Interviewer: What chemical problem does this site pose?

Designer: The target, a transposase zinc-ribbon domain-containing protein from Bacillales, presents hydrophobic side chains on helices and neighboring strands, with charged groups among them. A binder has to cover the greasy surface while leaving those charges with water or a partner. All structures and binding effects described here come from computation, and none is measured.

Interviewer: The target sequence is: MEVSTGTELQPFTSRYNSEQTCMEALIAMKWPSGFVCPRCAHTRCSRLTSRHIPLFECGKCKHQTSPLVGTIFEGTHLPLLKWFKALELFLLEGGISALRLSKVIRVTYKTAWLMLHKIRHAVGEFDARELLCGDVKVNSDVYGRNPSRCQFSHPYASAVVAGCTVTESGEPEQVKIRLVPHKRGNEKRANRHDLTAFINGHVDVRTSALQLT

The starting 64-residue minibinder is: MRRLIRRVRDRFDSGNPRAVPSHVRKLQRRYRVYLAREEGDDDDPEGVELARDIFEDLFAILFR

Structure prediction before any mutation:
């Protein structure tokens, strides 16, 4: 699916049509109520302008920071326009390959691969921090089983634990799956400890109605 | 509950190495709705607002 004509880099809305508008969008998203110093939480600052990346100096502790610190854009030498296009293409159904991304935004394959790696890593960290909350169902199963002749070590089958929130209509909404670490002896399925570890790591038990099935 | 495990297994079995969390799948579906709109930005303020909301939600993921 191609959203651009030919080889030109195009933002998908008029809001993100220059390096300056991309940077102001990042500032607004990072500090929606104005600057907050990451060191001391003071809200007054001096903006030290540069051609590429503005710096913000805290009015109290003099710590200098930029809108890019703590984001996937930290340390980038790429124009933000290329990053915003990469993010747009990441949202396509089925995603986008590093090879195709490299051709659309005119970067090396290695650069496109690294961009996608950073995006996927940030998404994975966000998913890990978002606990399942509300009406939560947890279950386990064995995935990828091959019943043919296998030794006691079972490379074809993995124990998994899955949890989801459910909507008022009973449809699963937020889903998490985790592989259970390598089992020893006769334990081929998730046991009670594996289920407990999943719940403790991924479910907000203080606010959830938990159902084990 | 077998139905839930089967749905999850089907996502795994799709062979998609870029399988994504549910939050991102929701964004991808919203973006598909945006792409189905046929008006330009000047004639489609609802579409422009949808694109903005999608990006704001994506940035909330990326900044946390």
């Amino acid at each position: 699916m191609e959203v651009s004509t030919g080889t030109e880099l195009q933002p998908f809305t008029s809001r993100y049509n220059s390096e300056q508008t991309c940077m102001e969008a990042l500032i607004a998203m990072k500090w929606p109520s104005g600057f907050v110093c990451p060191r001391c939480a003071h809200t007054r600052c001096s903006r030290l302008t540069s051609r590429h990346i503005p710096l913000f100096e805290c009015g109290k502790c003099k710590h200098q920071t930029s809108p890019l610190v703590g984001t996937i854009f930290e340390g980038t030498h790429l124009p933000l326009l290329k990053w915003f296009k990469a993010l747009e293409l990441f949202l396509l159904e089925g995603g986008i390959s590093a090879l195709r991304l490299s051709k659309v935004i005119r970067v090396t394959y290695k650069t496109a691969w690294l961009m996608l790696h950073k995006i996927r890593h940030a998404v994975g960290e966000f998913d890990a921090r978002e606990l399942l909350c509300g009406d939560v169902k947890v279950n386990s199963d064995v995935y990828g089983r091959n019943p043919s002749r296998c030794q006691f070590s079972h490379p074809y089958a993995s124990a998994v634990v899955a949890g989801c929130t459910v909507t008022e209509s009973g449809e699963p909404e937020q889903v998490k799956i985790r592989l259970v670490p390598h089992k020893r002896g006769n334990e081929k399925r998730a046991n009670r400890h594996d289920l407990t570890a999943f719940i403790n790591g991924h479910v907000d038990v203080r606010t959830s109605a938990l159902q084990l099935t | 509950m077998r139905r839930l495990i089967r749905r999850v297994r089907d996502r795994f079995d799709s062979g998609n190495p870029r399988a994504v969390p549910s939050h991102v799948r929701k964004l991808q579906r919203r973006y598909r709705v945006y792409l189905a709109r046929e008006e330009g930005d000047d004639d489609d303020p609802e579409g422009v607002e949808l694109a903005r909301d999608i990006f704001e939600d994506l940035f909330a993921i990326l900044f946390r």

What does the binder swap Y34E do?

Designer: It makes the design far less likely to bind, by the model. Y34, on the binder's second helix, hydrogen-bonds to the backbone of target F12, and with glutamate no reliable complex is predicted. A shorter, charged side chain probably cannot replace the ring and its hydroxyl. The starting design remains the current lead.

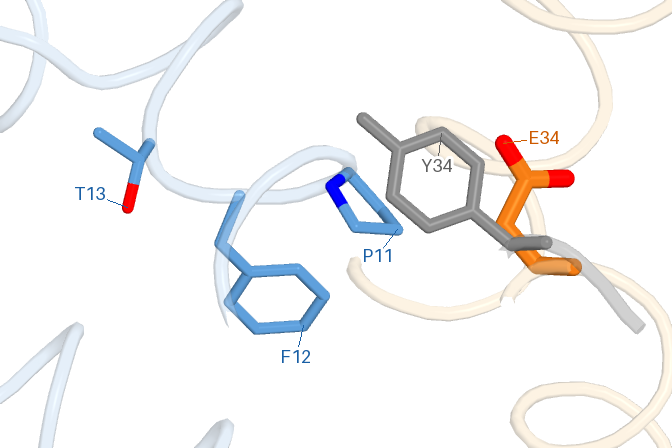
Y34E beside target P11, F12 and T13, with the old side chain gray, the new one orange and target residues blue. These views use one predicted model apiece and draw its polar contacts as dashes; the text counts only contacts that most of the models share.

Interviewer: What about L35M, next door?

Designer: The computed effect is neutral, so the swap is not kept. Leucine only grazes target L92, and methionine finds no lasting contact, which suggests a peripheral position.

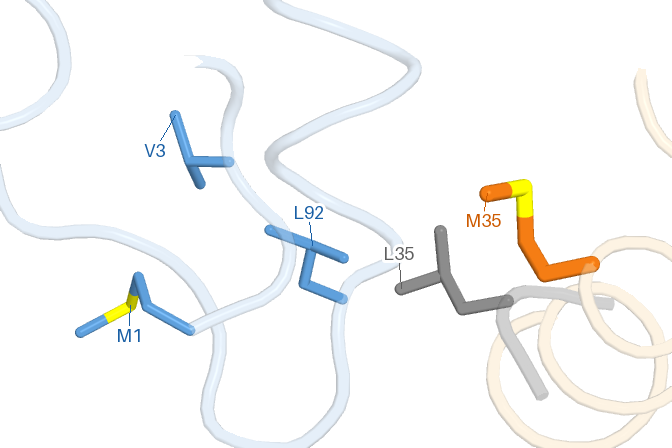
L35M with target M1, V3 and L92.

Interviewer: And E38Y, further along that helix?

Designer: This variant is more likely to bind, by the model, and becomes the current lead. Neither residue touches the target steadily. Elsewhere, binder Y31 gains target F12, binder F63 trades target K30 for F73, and binder M1 and D41 lose contacts. These shifts do not clearly explain the gain.

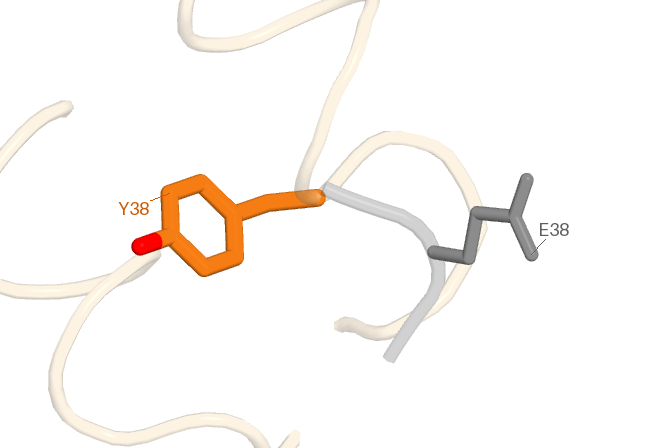
E38Y, with no target residue near enough to draw.

Interviewer: How does V8A fare in the first helix?

Designer: It is about as likely to bind, by the model, and valine stays. Valine rests on target strand residues V175 and I177, while alanine keeps only I177, so the V175 contact seems dispensable.

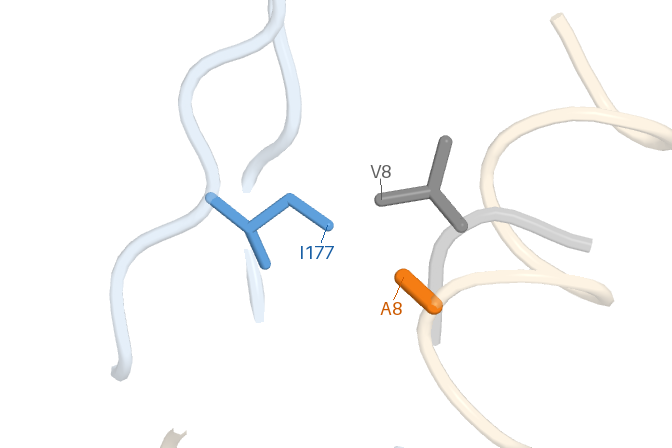
V8A beside target I177.

Interviewer: What happens with F12I, Y34T and I54V together?

Designer: They are computed to be strongly unfavorable, and the binder cannot be placed with confidence. In the current lead, binder F12 lies against target I177, binder Y34 packs and hydrogen-bonds at target F12, and binder I54 brushes target F12 and L91. Losing two aromatic rings may be the cost, but no swap can be singled out.

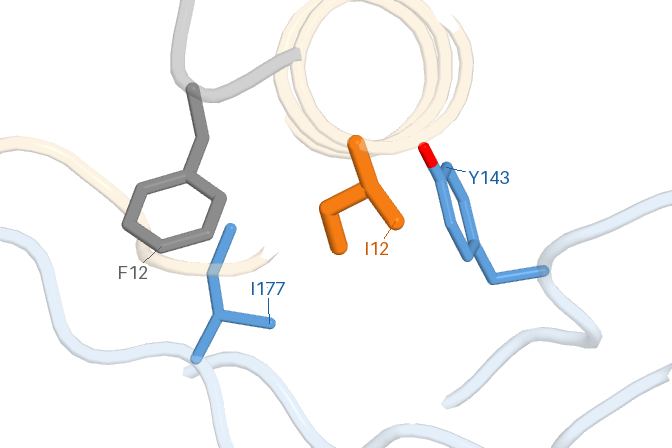
F12I beside target Y143 and I177.

Interviewer: And M1F, R2T and Q28S?

Designer: By the model, that variant is far less likely to bind. At the binder's N-terminus, F1 keeps target N139 and exchanges T213 for A162 and C164, while T2 meets target D141. In the second helix, Q28 packs against target L91 and bonds to the L92 backbone, whereas serine only bonds to the L91 backbone. Binder Y34 also loses its hydrogen bond. The new contacts apparently do not make up for the losses.

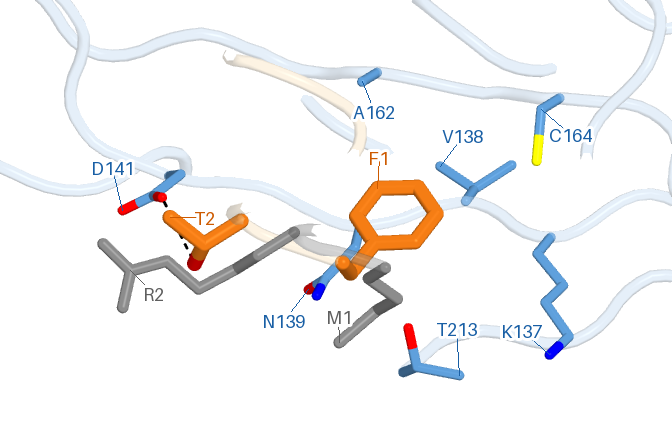
M1F and R2T near target N139, D141, A162, C164 and T213.

Interviewer: What does I61F do in the third helix?

Designer: It is computed to be unfavorable and is dropped. Isoleucine touches both V123 and F126 on a target helix, but phenylalanine touches only F126. The rigid ring probably fits that spot less well than an aliphatic chain.

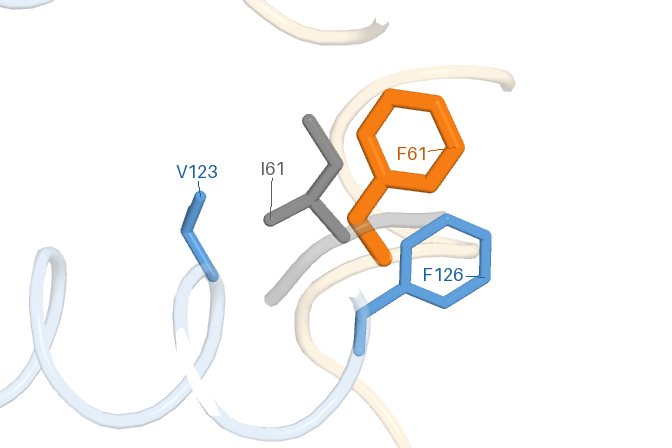
I61F beside target V123 and F126.

Interviewer: How about I5Q, P17G and I61L?

Designer: The combination is computed to be favorable, and all three carry forward. Leucine keeps both target V123 and F126. Binder I5 packs against target N139, S140 and D141, whereas glutamine just skims D141, and neither residue at binder position 17 makes steady contact in this comparison. Glutamine may suit its polar surroundings, and glycine may relax the binder's strand, but the credit cannot be divided.

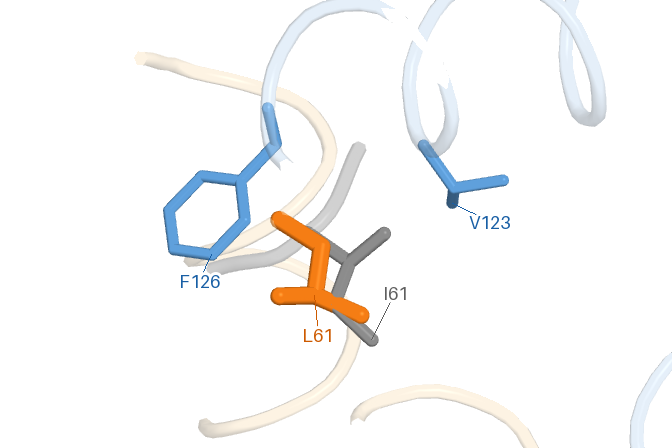
I61L beside target V123 and F126.

Interviewer: What of S22T, F55L and R64H?

Designer: This variant is more likely to bind, by the model, and takes over as the current lead. In the second helix, threonine preserves serine's contact with target Q174 and its bond to the V175 backbone. In the third, leucine keeps target Y16 and F84, gives up F12 and L87, and adds M29. The terminal histidine bonds through its backbone to target R129, which arginine scarcely reaches. Binder Y34 also gains a bond to the target F12 backbone. The added hydrogen bonds may help, though no swap is isolated.

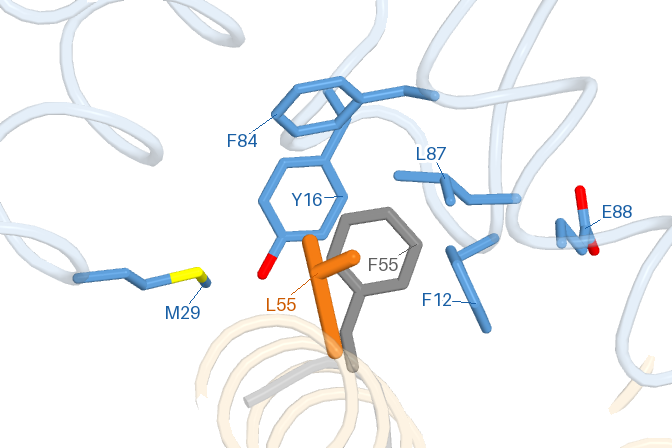
F55L among target F12, Y16, M29, F84, L87 and E88.

Interviewer: And L4V, F12V and F63A?

Designer: They leave the design far less likely to bind, by the model, with no dependable pose. In the current lead, L4 touches target A162, F12 covers target Y143 and L179, and F63, in the C-terminal loop, sits among target L26, K30, T71 and F73. Each swap shrinks a hydrophobic side chain, plausibly leaving gaps at separate patches.

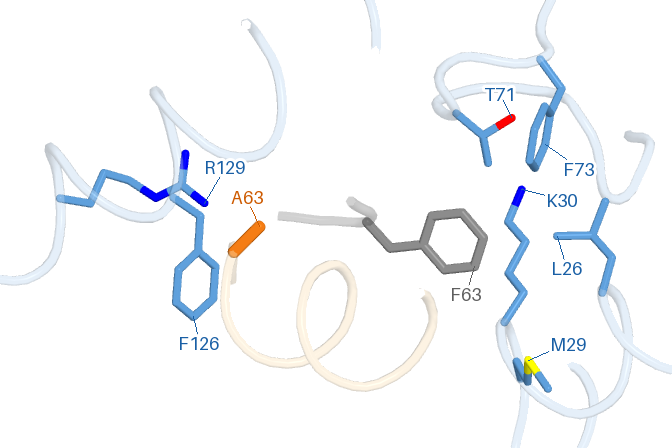
F63A near target L26, M29, K30, T71 and F73.

Interviewer: What does F12L do alone?

Designer: It is computed to be neutral, so phenylalanine stays. From this binder loop, leucine still reaches target Y143 and touches I177 in place of L179. A sizable hydrophobic side chain seems sufficient here, even without a ring.

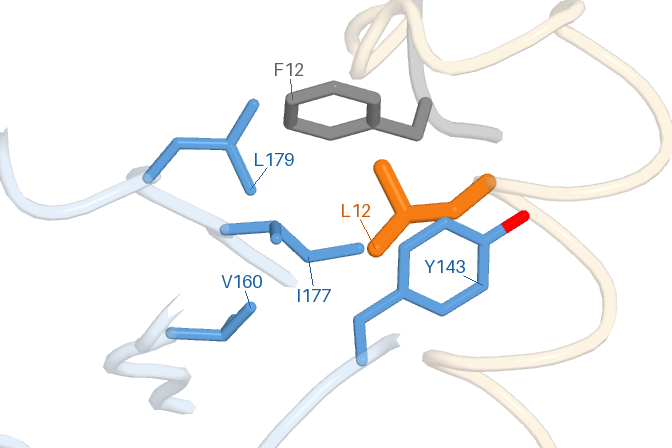
F12L with target Y143, V160, I177 and L179.

Interviewer: How do M1I, V48A and A51V fare?

Designer: That set is computed to be highly unfavorable, and no convincing complex emerges. Binder M1 hardly meets target N139, but on the third helix V48 rests on target R15 and A51 on target F12. Trimming position 48 could lose packing, while enlarging 51 could crowd the target loop.

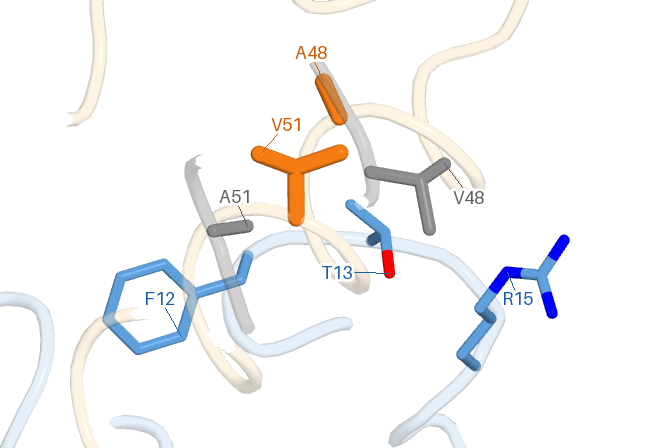
A51V and V48A beside target F12, T13 and R15.

Interviewer: And R32D, A51M and L58M?

Designer: By the model, this variant is much less likely to bind, and its placement is uncertain. Binder R32 forms a salt bridge with target E93, which aspartate would be expected to repel. Methionine might also crowd target F12 from position 51, or fit target L87 and L91 less well than binder L58 does. Any of these could contribute.

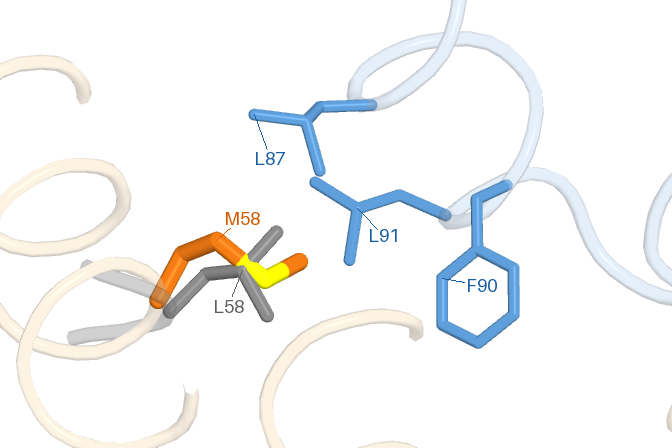
L58M beside target L87, F90 and L91.

Interviewer: What about Y34H, R52Y and L62M?

Designer: Together they are computed to be strongly unfavorable, without a trustworthy pose. In the current lead, Y34 bonds to the target F12 backbone, R52 lightly touches target Y16 and M29, and L62 nestles among target I72, L87 and I119. Histidine may be too short for tyrosine's bond, but the other swaps could matter too.

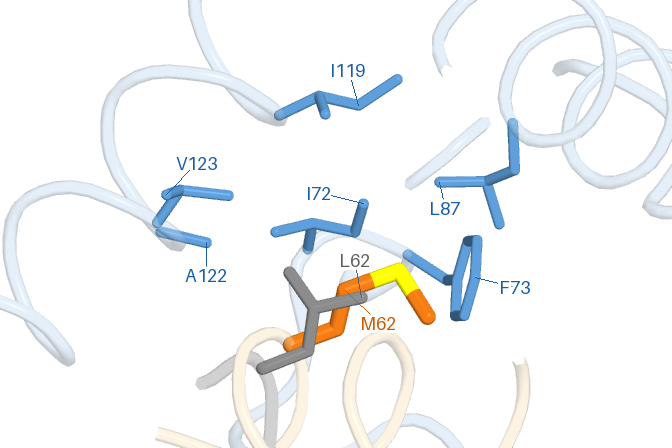
L62M among target I72, F73, L87, I119, A122 and V123.

Interviewer: And F12D, L35Y and L55I?

Designer: The variant is far less likely to bind, by the model, and has no reliable arrangement on the target. Aspartate would put a charge against target Y143 and L179, where phenylalanine packs. Branching closer to the backbone, isoleucine could disturb the fit against target Y16, M29 and F84, while tyrosine adds bulk near target L92. The charge is a plausible cause, but is not tested alone.

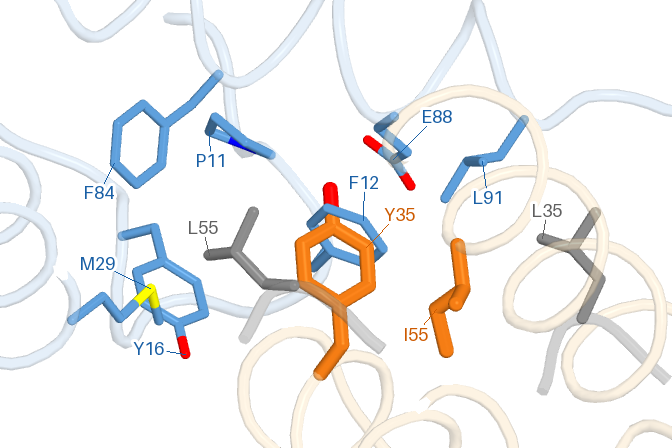
L55I and L35Y with target F12, Y16, M29, F84 and L91.

Interviewer: Which design comes out best overall?

Designer: The one carrying I5Q, P17G, S22T, E38Y, F55L, I61L and R64H. By the model, it is far more likely to bind than the start, and its interface is confidently predicted.

Its sequence is: MRRLQRRVRDRFDSGNGRAVPTHVRKLQRRYRVYLARYEGDDDDPEGVELARDILEDLFALLFH

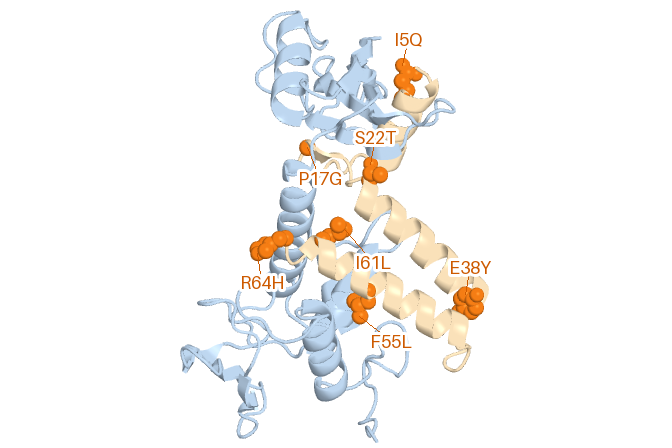
The final complex, with the target pale blue, the binder pale orange and side chains that differ from the start as orange spheres.

Interviewer: What does this target want from a binder?

Designer: The predictions favor a hydrophobic face of binder L55, L58, F59, L61, L62 and F63 against the target's helices and adjoining loops, with an aliphatic chain at 61 reaching both target V123 and F126. Over the target strands, they favor phenylalanine or leucine at binder position 12.

Around that packing, the best predicted design has matched polar groups: binder Y34 to the target F12 backbone, Y31 to target E88, Q28 to the target L92 backbone, R32 to target E93, and T22 to the target V175 backbone. Tyrosine is favored over glutamate at binder 38 for unclear reasons, while positions 8 and 35 tolerate modest changes.

The clearest things to avoid, by the model, are glutamate at binder 34 and phenylalanine at 61. Combined swaps also argue, less decisively, against acids at 12 or 32, extra bulk at 51, and shrinking several hydrophobic contacts at once.